# Mutating a minibinder against a nucleotidyltransferase domain

A proline, next to a tryptophan on a surface loop, marks the centre of this binding site. The target is a nucleotidyltransferase domain-containing protein from the Bacteroidota/Chlorobiota group.

Target sequence: MPYGLSENILRQLTAVFDKYIQINEVILYGSRAKGNYNEGSDIDLTIVGDQLDFSILQQVNTDIDQLNLPWLFDISDYKTINNKKLIDHINRVGITIYKEEQ

Starting minibinder, 93 residues: DDEDEEEELEEYRRIVRRLILKYRGKDPRAEEILLRVLSSSNSFEEFEERLESIVEKMAEAPEEFPREGGELLEEFLEELRRARRRRDDDDDD

Folding the sequences together gives this model.
Amino acid sequence: MPYGLSENILRQLTAVFDKYIQINEVILYGSRAKGNYNEGSDIDLTIVGDQLDFSILQQVNTDIDQLNLPWLFDISDYKTINNKKLIDHINRVGITIYKEEQ
Amino acid sequence: DDEDEEEELEEYRRIVRRLILKYRGKDPRAEEILLRVLSSSNSFEEFEERLESIVEKMAEAPEEFPREGGELLEEFLEELRRARRRRDDDDDD
Repeated sequence: MPYGLSENILRQLTAVFDKYIQINEVILYGSRAKGNYNEGSDIDLTIVGDQLDFSILQQVNTDIDQLNLPWLFDISDYKTINNKKLIDHINRVGITIYKEEQ
Repeated sequence: DDEDEEEELEEYRRIVRRLILKYRGKDPRAEEILLRVLSSSNSFEEFEERLESIVEKMAEAPEEFPREGGELLEEFLEELRRARRRRDDDDDD
């Protein structure tokens, strides 16, 4: 079970992301991407998309919340991240869990 | 009426928040889940339905979902149901 997430959970997340043409890629980072997590660890995601805006990001958050999963999701827009250490972390250990082909 | 809806929402959140405080400090994960559901639910019914869905997943598929906090969430759900019944009974006059 990769990153502590079953194929069923990954499929549910993918179904949410597929609704938004503005989403080009979703990257998992943080403890789950590094492999130092427990079963209840947060799920840290950042979304890549040039046309992604705050409104779409909030809709994604709402859709994922409606899945009624027993985890906390931290979902951000990659291009709005200011923290250089966080950007470096994502680029080094981030794992693409969703990518729309062109 | 918008004022009546705001008063119902405020009352619902006050009651549920007071109940959450009764369980404060017992399980941080359960508390975070309860606060998330409170922030995204607009009625007792919605809160109960969503919490029940979470609890059911934790109980029925423990190999896919975390187990920690599930017993406390089950206790909370039972207490929430009792609080709703007491409120309904008080309205029978």

Every structure here, and every verdict on whether a mutation strengthens, weakens or preserves binding, is computed rather than measured.

The binder surrounds that proline, target P70, with I33 from helix 2, I54 and M58 from helix 3, and F65 and P66 from a loop. Nearby, binder R36 and R50 form salt bridges with target D65. Each round mutates the parent, meaning the best design so far, and is compared with it.

## Round 1: E64→Q

What happens when the binder's loop trades an acid for an amide? E64→Q comes out behind in the prediction. E64 hydrogen-bonds to target S6, whereas Q64 bonds to target G4, R32, G40 and W71. Meanwhile, binder I33 loses target P70, and binder F65 loses target I9 and L69. The new polar contacts may not repay that lost nonpolar packing.

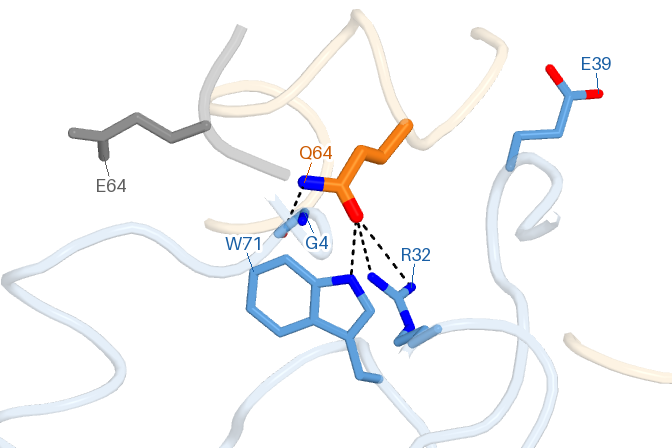
E64→Q, old binder overlaid on the new pose, with the old side chain gray, the new one orange and target G4, R32, E39 and W71 blue. These views use one predicted model apiece and draw its polar contacts as dashes; the discussion ignores those that don't recur across predictions.

## Round 2: S40→T and F65→I

How do branched side chains fare in helix 2 and the loop? Together, S40→T and F65→I fall far behind. In the parent, S40 hydrogen-bonds to target D65, and F65 rests against target I9, L69, P70 and W71. The variant cannot be placed reliably, and neither mutation can be blamed alone.

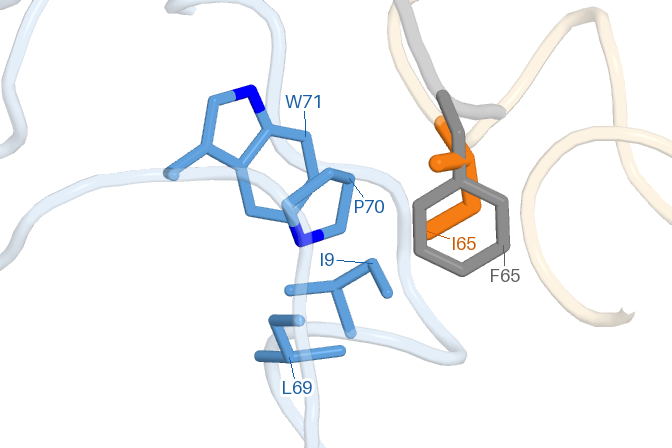
F65→I with target I9, L69, P70 and W71.

## Round 3: P66→N

Can asparagine replace a proline in the binder's loop? The prediction puts P66→N far behind, with no dependable bound structure. P66 nestles against target E39, G40, P70 and W71. Its ring also restricts the backbone, so asparagine probably sacrifices both packing and loop shape.

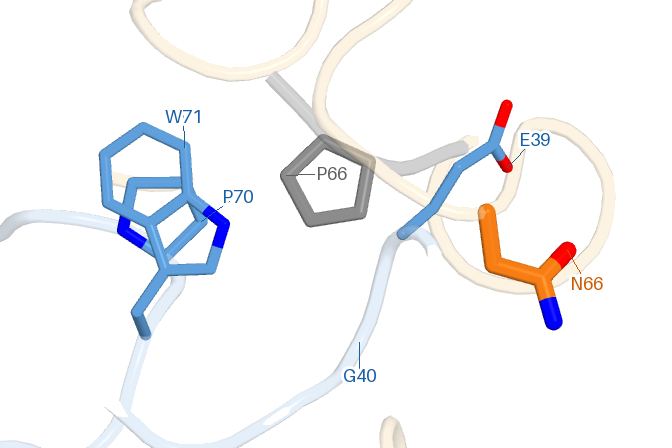
P66→N beside target E39, G40, P70 and W71.

## Round 4: K57→E and E64→Q

What if a charge reversal in helix 3 accompanies the loop glutamine? K57→E with E64→Q lands far behind, its placement uncertain. Binder K57 donates hydrogen bonds to the backbone of target L67 and N68, which glutamate cannot do. That plausibly adds to the cost of E64→Q alone.

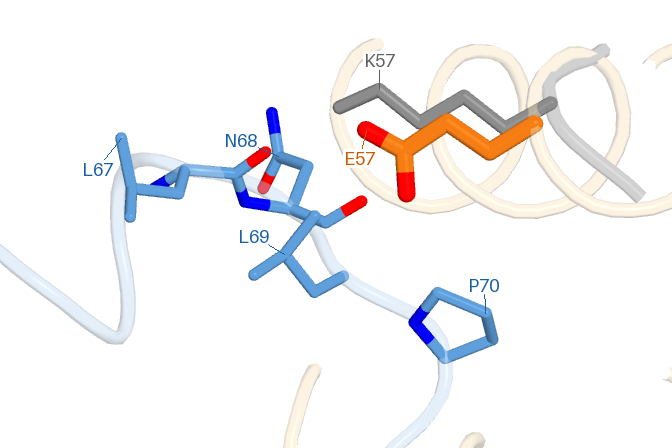
K57→E, overlaid on the parent's pose, with target L67, N68, L69 and P70.

## Round 5: F65→M

Does a flexible nonpolar chain serve in place of the loop's aromatic ring? F65→M comes out behind, and no trustworthy complex emerges. Methionine may match target I9, L69, P70 and W71 less well than phenylalanine's flat face does.

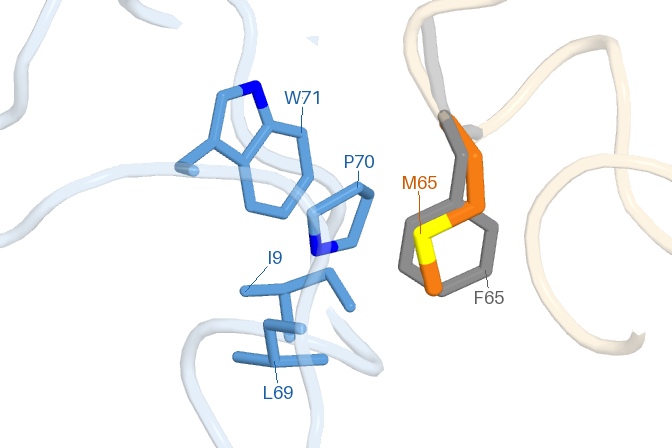
F65→M among target I9, L69, P70 and W71.

## Round 6: F65→A

How about a much smaller side chain there? F65→A finishes far behind in the prediction, without a settled position on the target. A methyl group probably leaves bare much of the patch that phenylalanine covers.

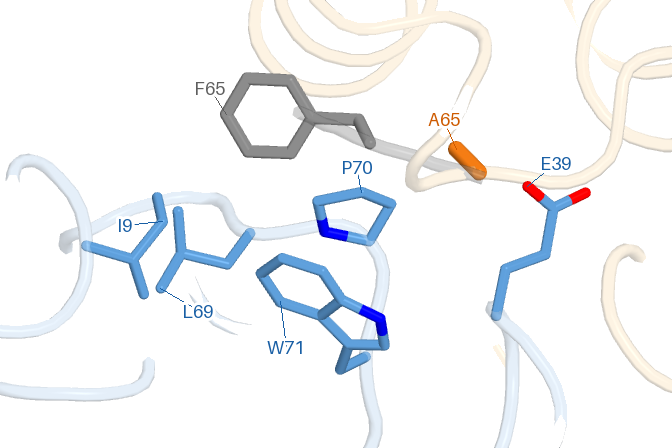
F65→A, overlaid on the parent's pose, with target I9, E39, L69, P70 and W71.

## Round 7: F65→N

What does a polar group do at the same position? With F65→N, the design drops far behind. Its contacts cannot be assigned, but an amide needs hydrogen-bond partners, and this largely nonpolar patch likely offers too few.

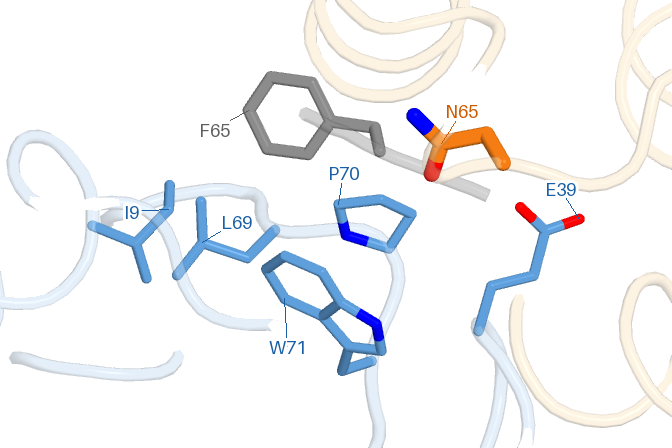
F65→N, overlaid on the parent's pose, near target I9, L69, P70 and W71.

## Round 8: F65→W

And a larger aromatic ring? F65→W trails the parent, again without a reliable placement. Like methionine, tryptophan costs less than alanine or asparagine. This suggests that nonpolar bulk helps and that phenylalanine has the most suitable shape of those tried.

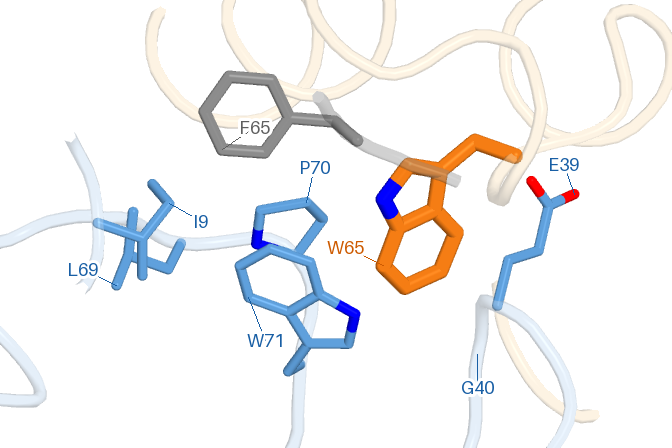
F65→W, overlaid on the parent's pose, with target I9, E39, G40, L69, P70 and W71.

## Round 9: I33→L

Does moving a side-chain branch in helix 2 matter? I33→L comes out ahead in the prediction and becomes the parent. Leucine keeps isoleucine's contact with target P70 and also reaches target L72. The broader packing may outweigh losses at binder R36, which gives up its salt bridge to target D65 and its bonds to the backbone of target L69 and W71.

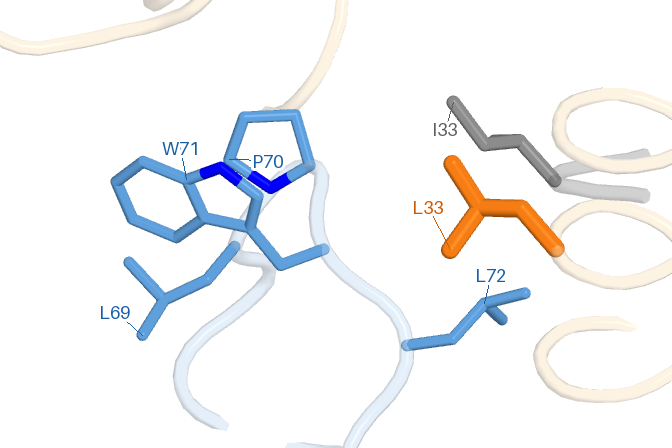
I33→L with target L69, P70, W71 and L72.

## Round 10: E32→A and S40→L

What follows when two polar positions in helix 2 turn nonpolar? E32→A with S40→L moves ahead, and both are carried forward. Alanine still touches target L72, without putting a charge beside it. Leucine lies against target D65, which the parent's serine only grazes.

Binder R36 also regains its bonds to the target backbone, while binder R50 loses its bond to the backbone of target D65 and binder S53 leaves target N68. The gain belongs to the pair, since neither mutation is tested alone.

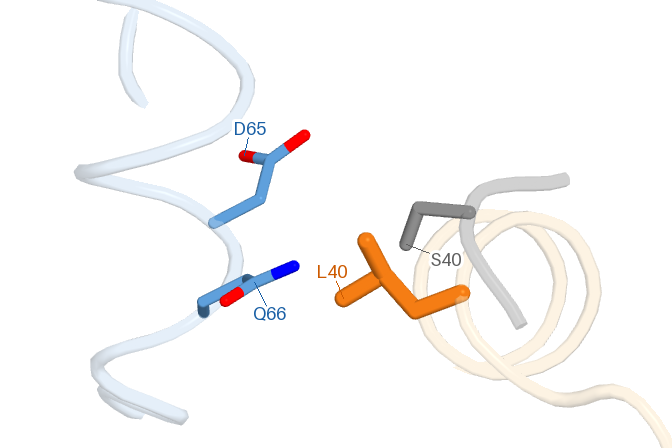
S40→L beside target D65 and Q66.

## Round 11: E45→R

What does reversing a charge at this helix 3 position do? E45→R comes out about level, so the parent stays. Neither side chain makes lasting contact with the target, which probably explains the indifference.

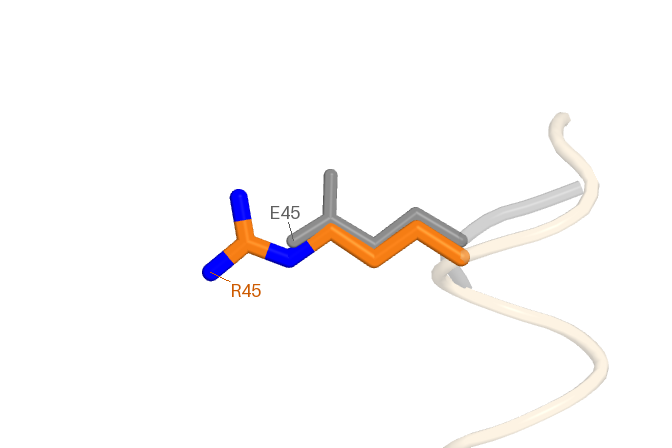
E45→R, with no target residue near enough to draw.

## Round 12: P28→R

How does arginine compare with proline in helix 2? The prediction places P28→R ahead, and it is kept. Proline has no consistent target partner, whereas arginine forms a salt bridge with target D42. That pairing may account for the gain, although binder R50 loses its hydrogen bond to target N68.

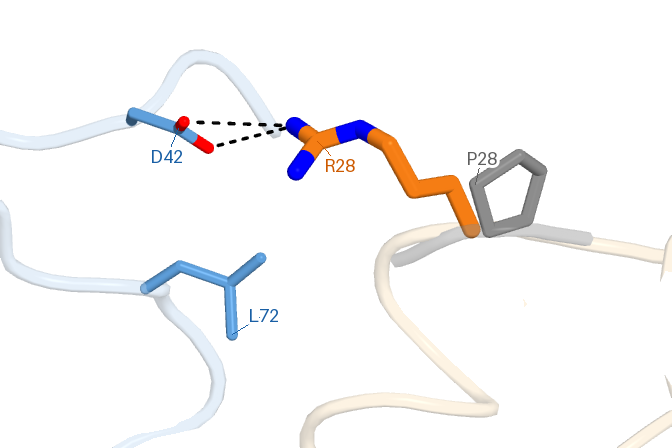
P28→R with target D42 and L72.

## Round 13: R29→V and K57→N

Can shorter, neutral residues replace basic ones in helices 2 and 3? R29→V with K57→N ends up far behind. Valine keeps contact with target L72 but loses arginine's bonds to the backbone of target G40 and P70. Asparagine retains the bond to target N68's backbone and adds contact with target P70.

Elsewhere, binder E64 lets go of target S6 and N8. The lost hydrogen bonds are a plausible cause, but the mutations' effects cannot be separated.

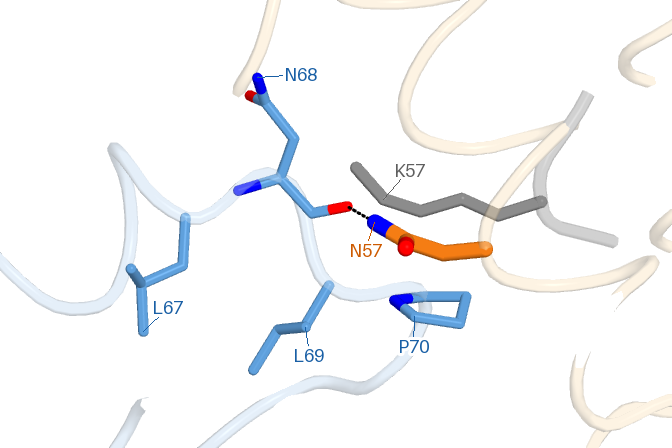
K57→N with target L67, N68, L69 and P70.

## Round 14: K57→S

What if only the helix 3 lysine is shortened? K57→S falls behind in the prediction. Serine touches target P70 instead of bonding to target N68's backbone, and the binder shifts. Binder E64 exchanges target S6 for target R32 and G40, while binder R29 loses its bond to target P70. Lysine's reach may help hold the parent's alignment.

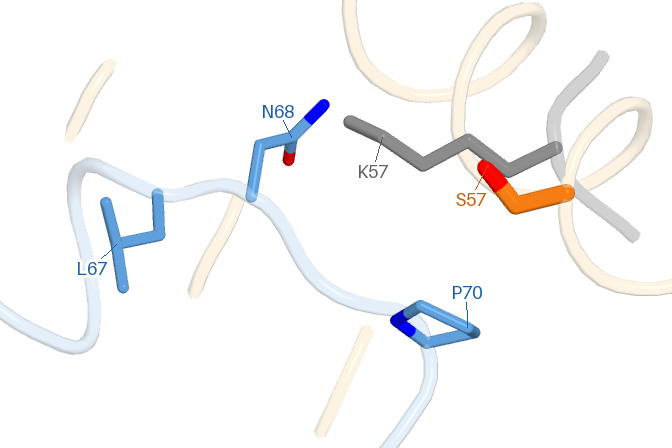
K57→S near target L67, N68 and P70.

## Round 15: S39→R

What comes of replacing a helix 2 serine with a long, basic side chain? S39→R pulls ahead and joins the parent. Serine has no regular contact with the target, but arginine reaches target D65 to form a salt bridge, the likely source of the gain. A backbone hydrogen bond also appears between binder R50 and target N68.

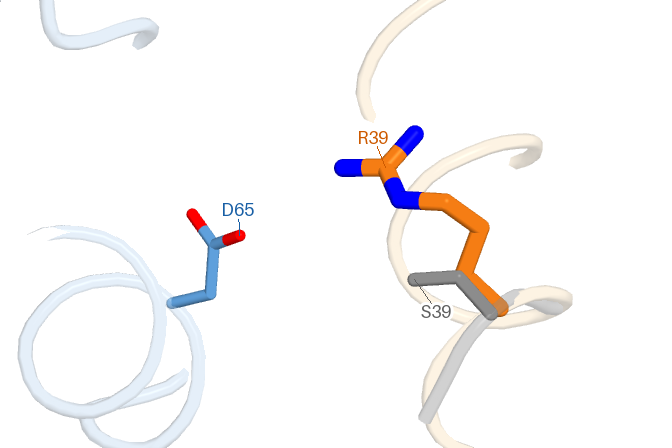
S39→R with target D65.

## Round 16: A32→I and R36→D

How does helix 2 take added bulk together with a charge reversal? A32→I with R36→D comes out far behind, leaving the complex unresolved. In the parent, A32 touches target L72, while R36 lies along target D65 and bonds to the backbone of target L69 and W71. Aspartate cannot donate such bonds, and isoleucine might crowd its neighbours, so either could contribute.

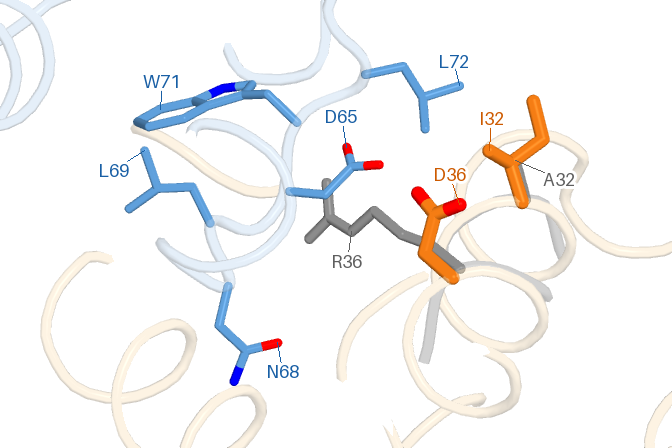
R36→D and A32→I, overlaid on the parent's pose, with target D65, N68, L69, W71 and L72.

## Round 17: R36→E

What about a longer acid at binder position 36, on its own? R36→E is far behind in the prediction, with no convincing bound arrangement. Glutamate would face target D65 with a like charge and leave the target's backbone carbonyls without arginine's hydrogen bonds, which likely explains the drop.

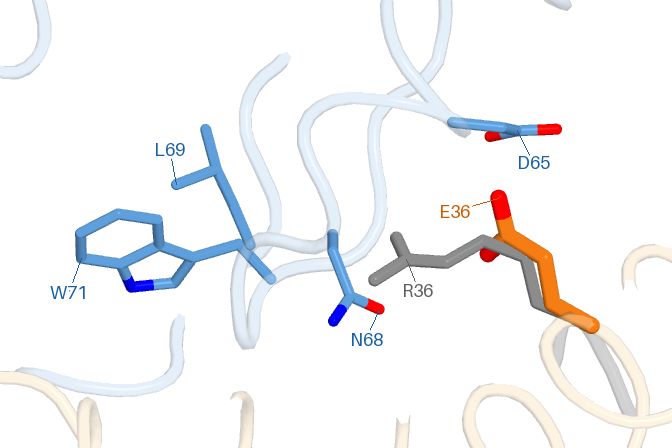
R36→E, overlaid on the parent's pose, with target D65, N68, L69 and W71.

## Round 18: L33→F and F65→H

How do new rings in helix 2 and the loop fare together? L33→F with F65→H lands far behind. F33 adds target W71 to leucine's contacts. H65 stays against target P70 and W71 and bonds to the proline's backbone, but loses target I9. Binder E64 also parts from target S6 and N8. Earlier rounds cast suspicion on replacing F65, though this pair does not isolate it.

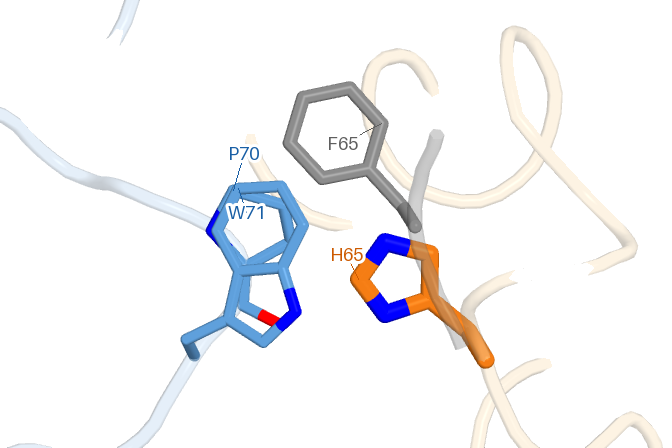
F65→H, old binder overlaid on the new pose, with target P70 and W71.

## What this target wants

The best design is the one from round 15, carrying P28→R, E32→A, I33→L, S39→R and S40→L. It comes out far ahead of the start in the prediction, and its interface is modelled with confidence.

Final sequence: DDEDEEEELEEYRRIVRRLILKYRGKDRRAEALLLRVLRLSNSFEEFEERLESIVEKMAEAPEEFPREGGELLEEFLEELRRARRRRDDDDDD

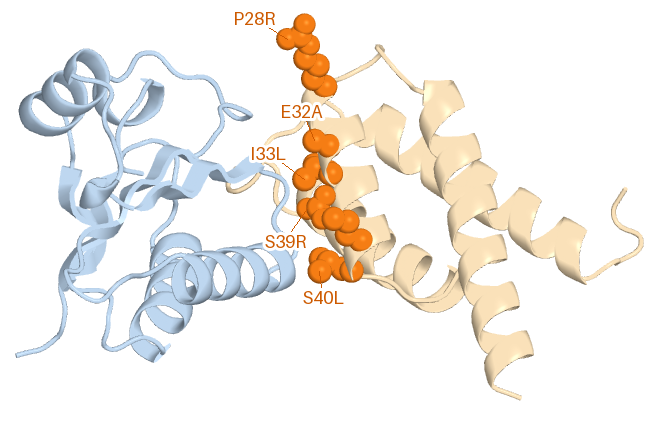
The final complex, with the target pale blue, the binder pale orange and side chains that differ from the start as orange spheres.

The predictions favor a fitted nonpolar cover over target P70, W71 and L72. Binder L33, I54, M58, F65 and P66 supply it, with leucine preferred to isoleucine at 33 and phenylalanine preferred to everything tried at 65. Binder A32 and L40 are favored as a pair.

Around that cover, they favor long, basic side chains. Binder R29, R36 and K57 donate hydrogen bonds to the target's backbone, and binder R39 pairs with target D65. Arginine is also favored at binder position 28, although its bridge to target D42 is not among the final model's steady contacts. In the loop, binder E64 bonds to target S6 and N8, and glutamate is preferred there to glutamine.

The predictions argue against acids at binder positions 36 and probably 57, against shortening K57, and against replacing F65 or P66. They also suggest caution with any mutation that gains new contacts by displacing established ones.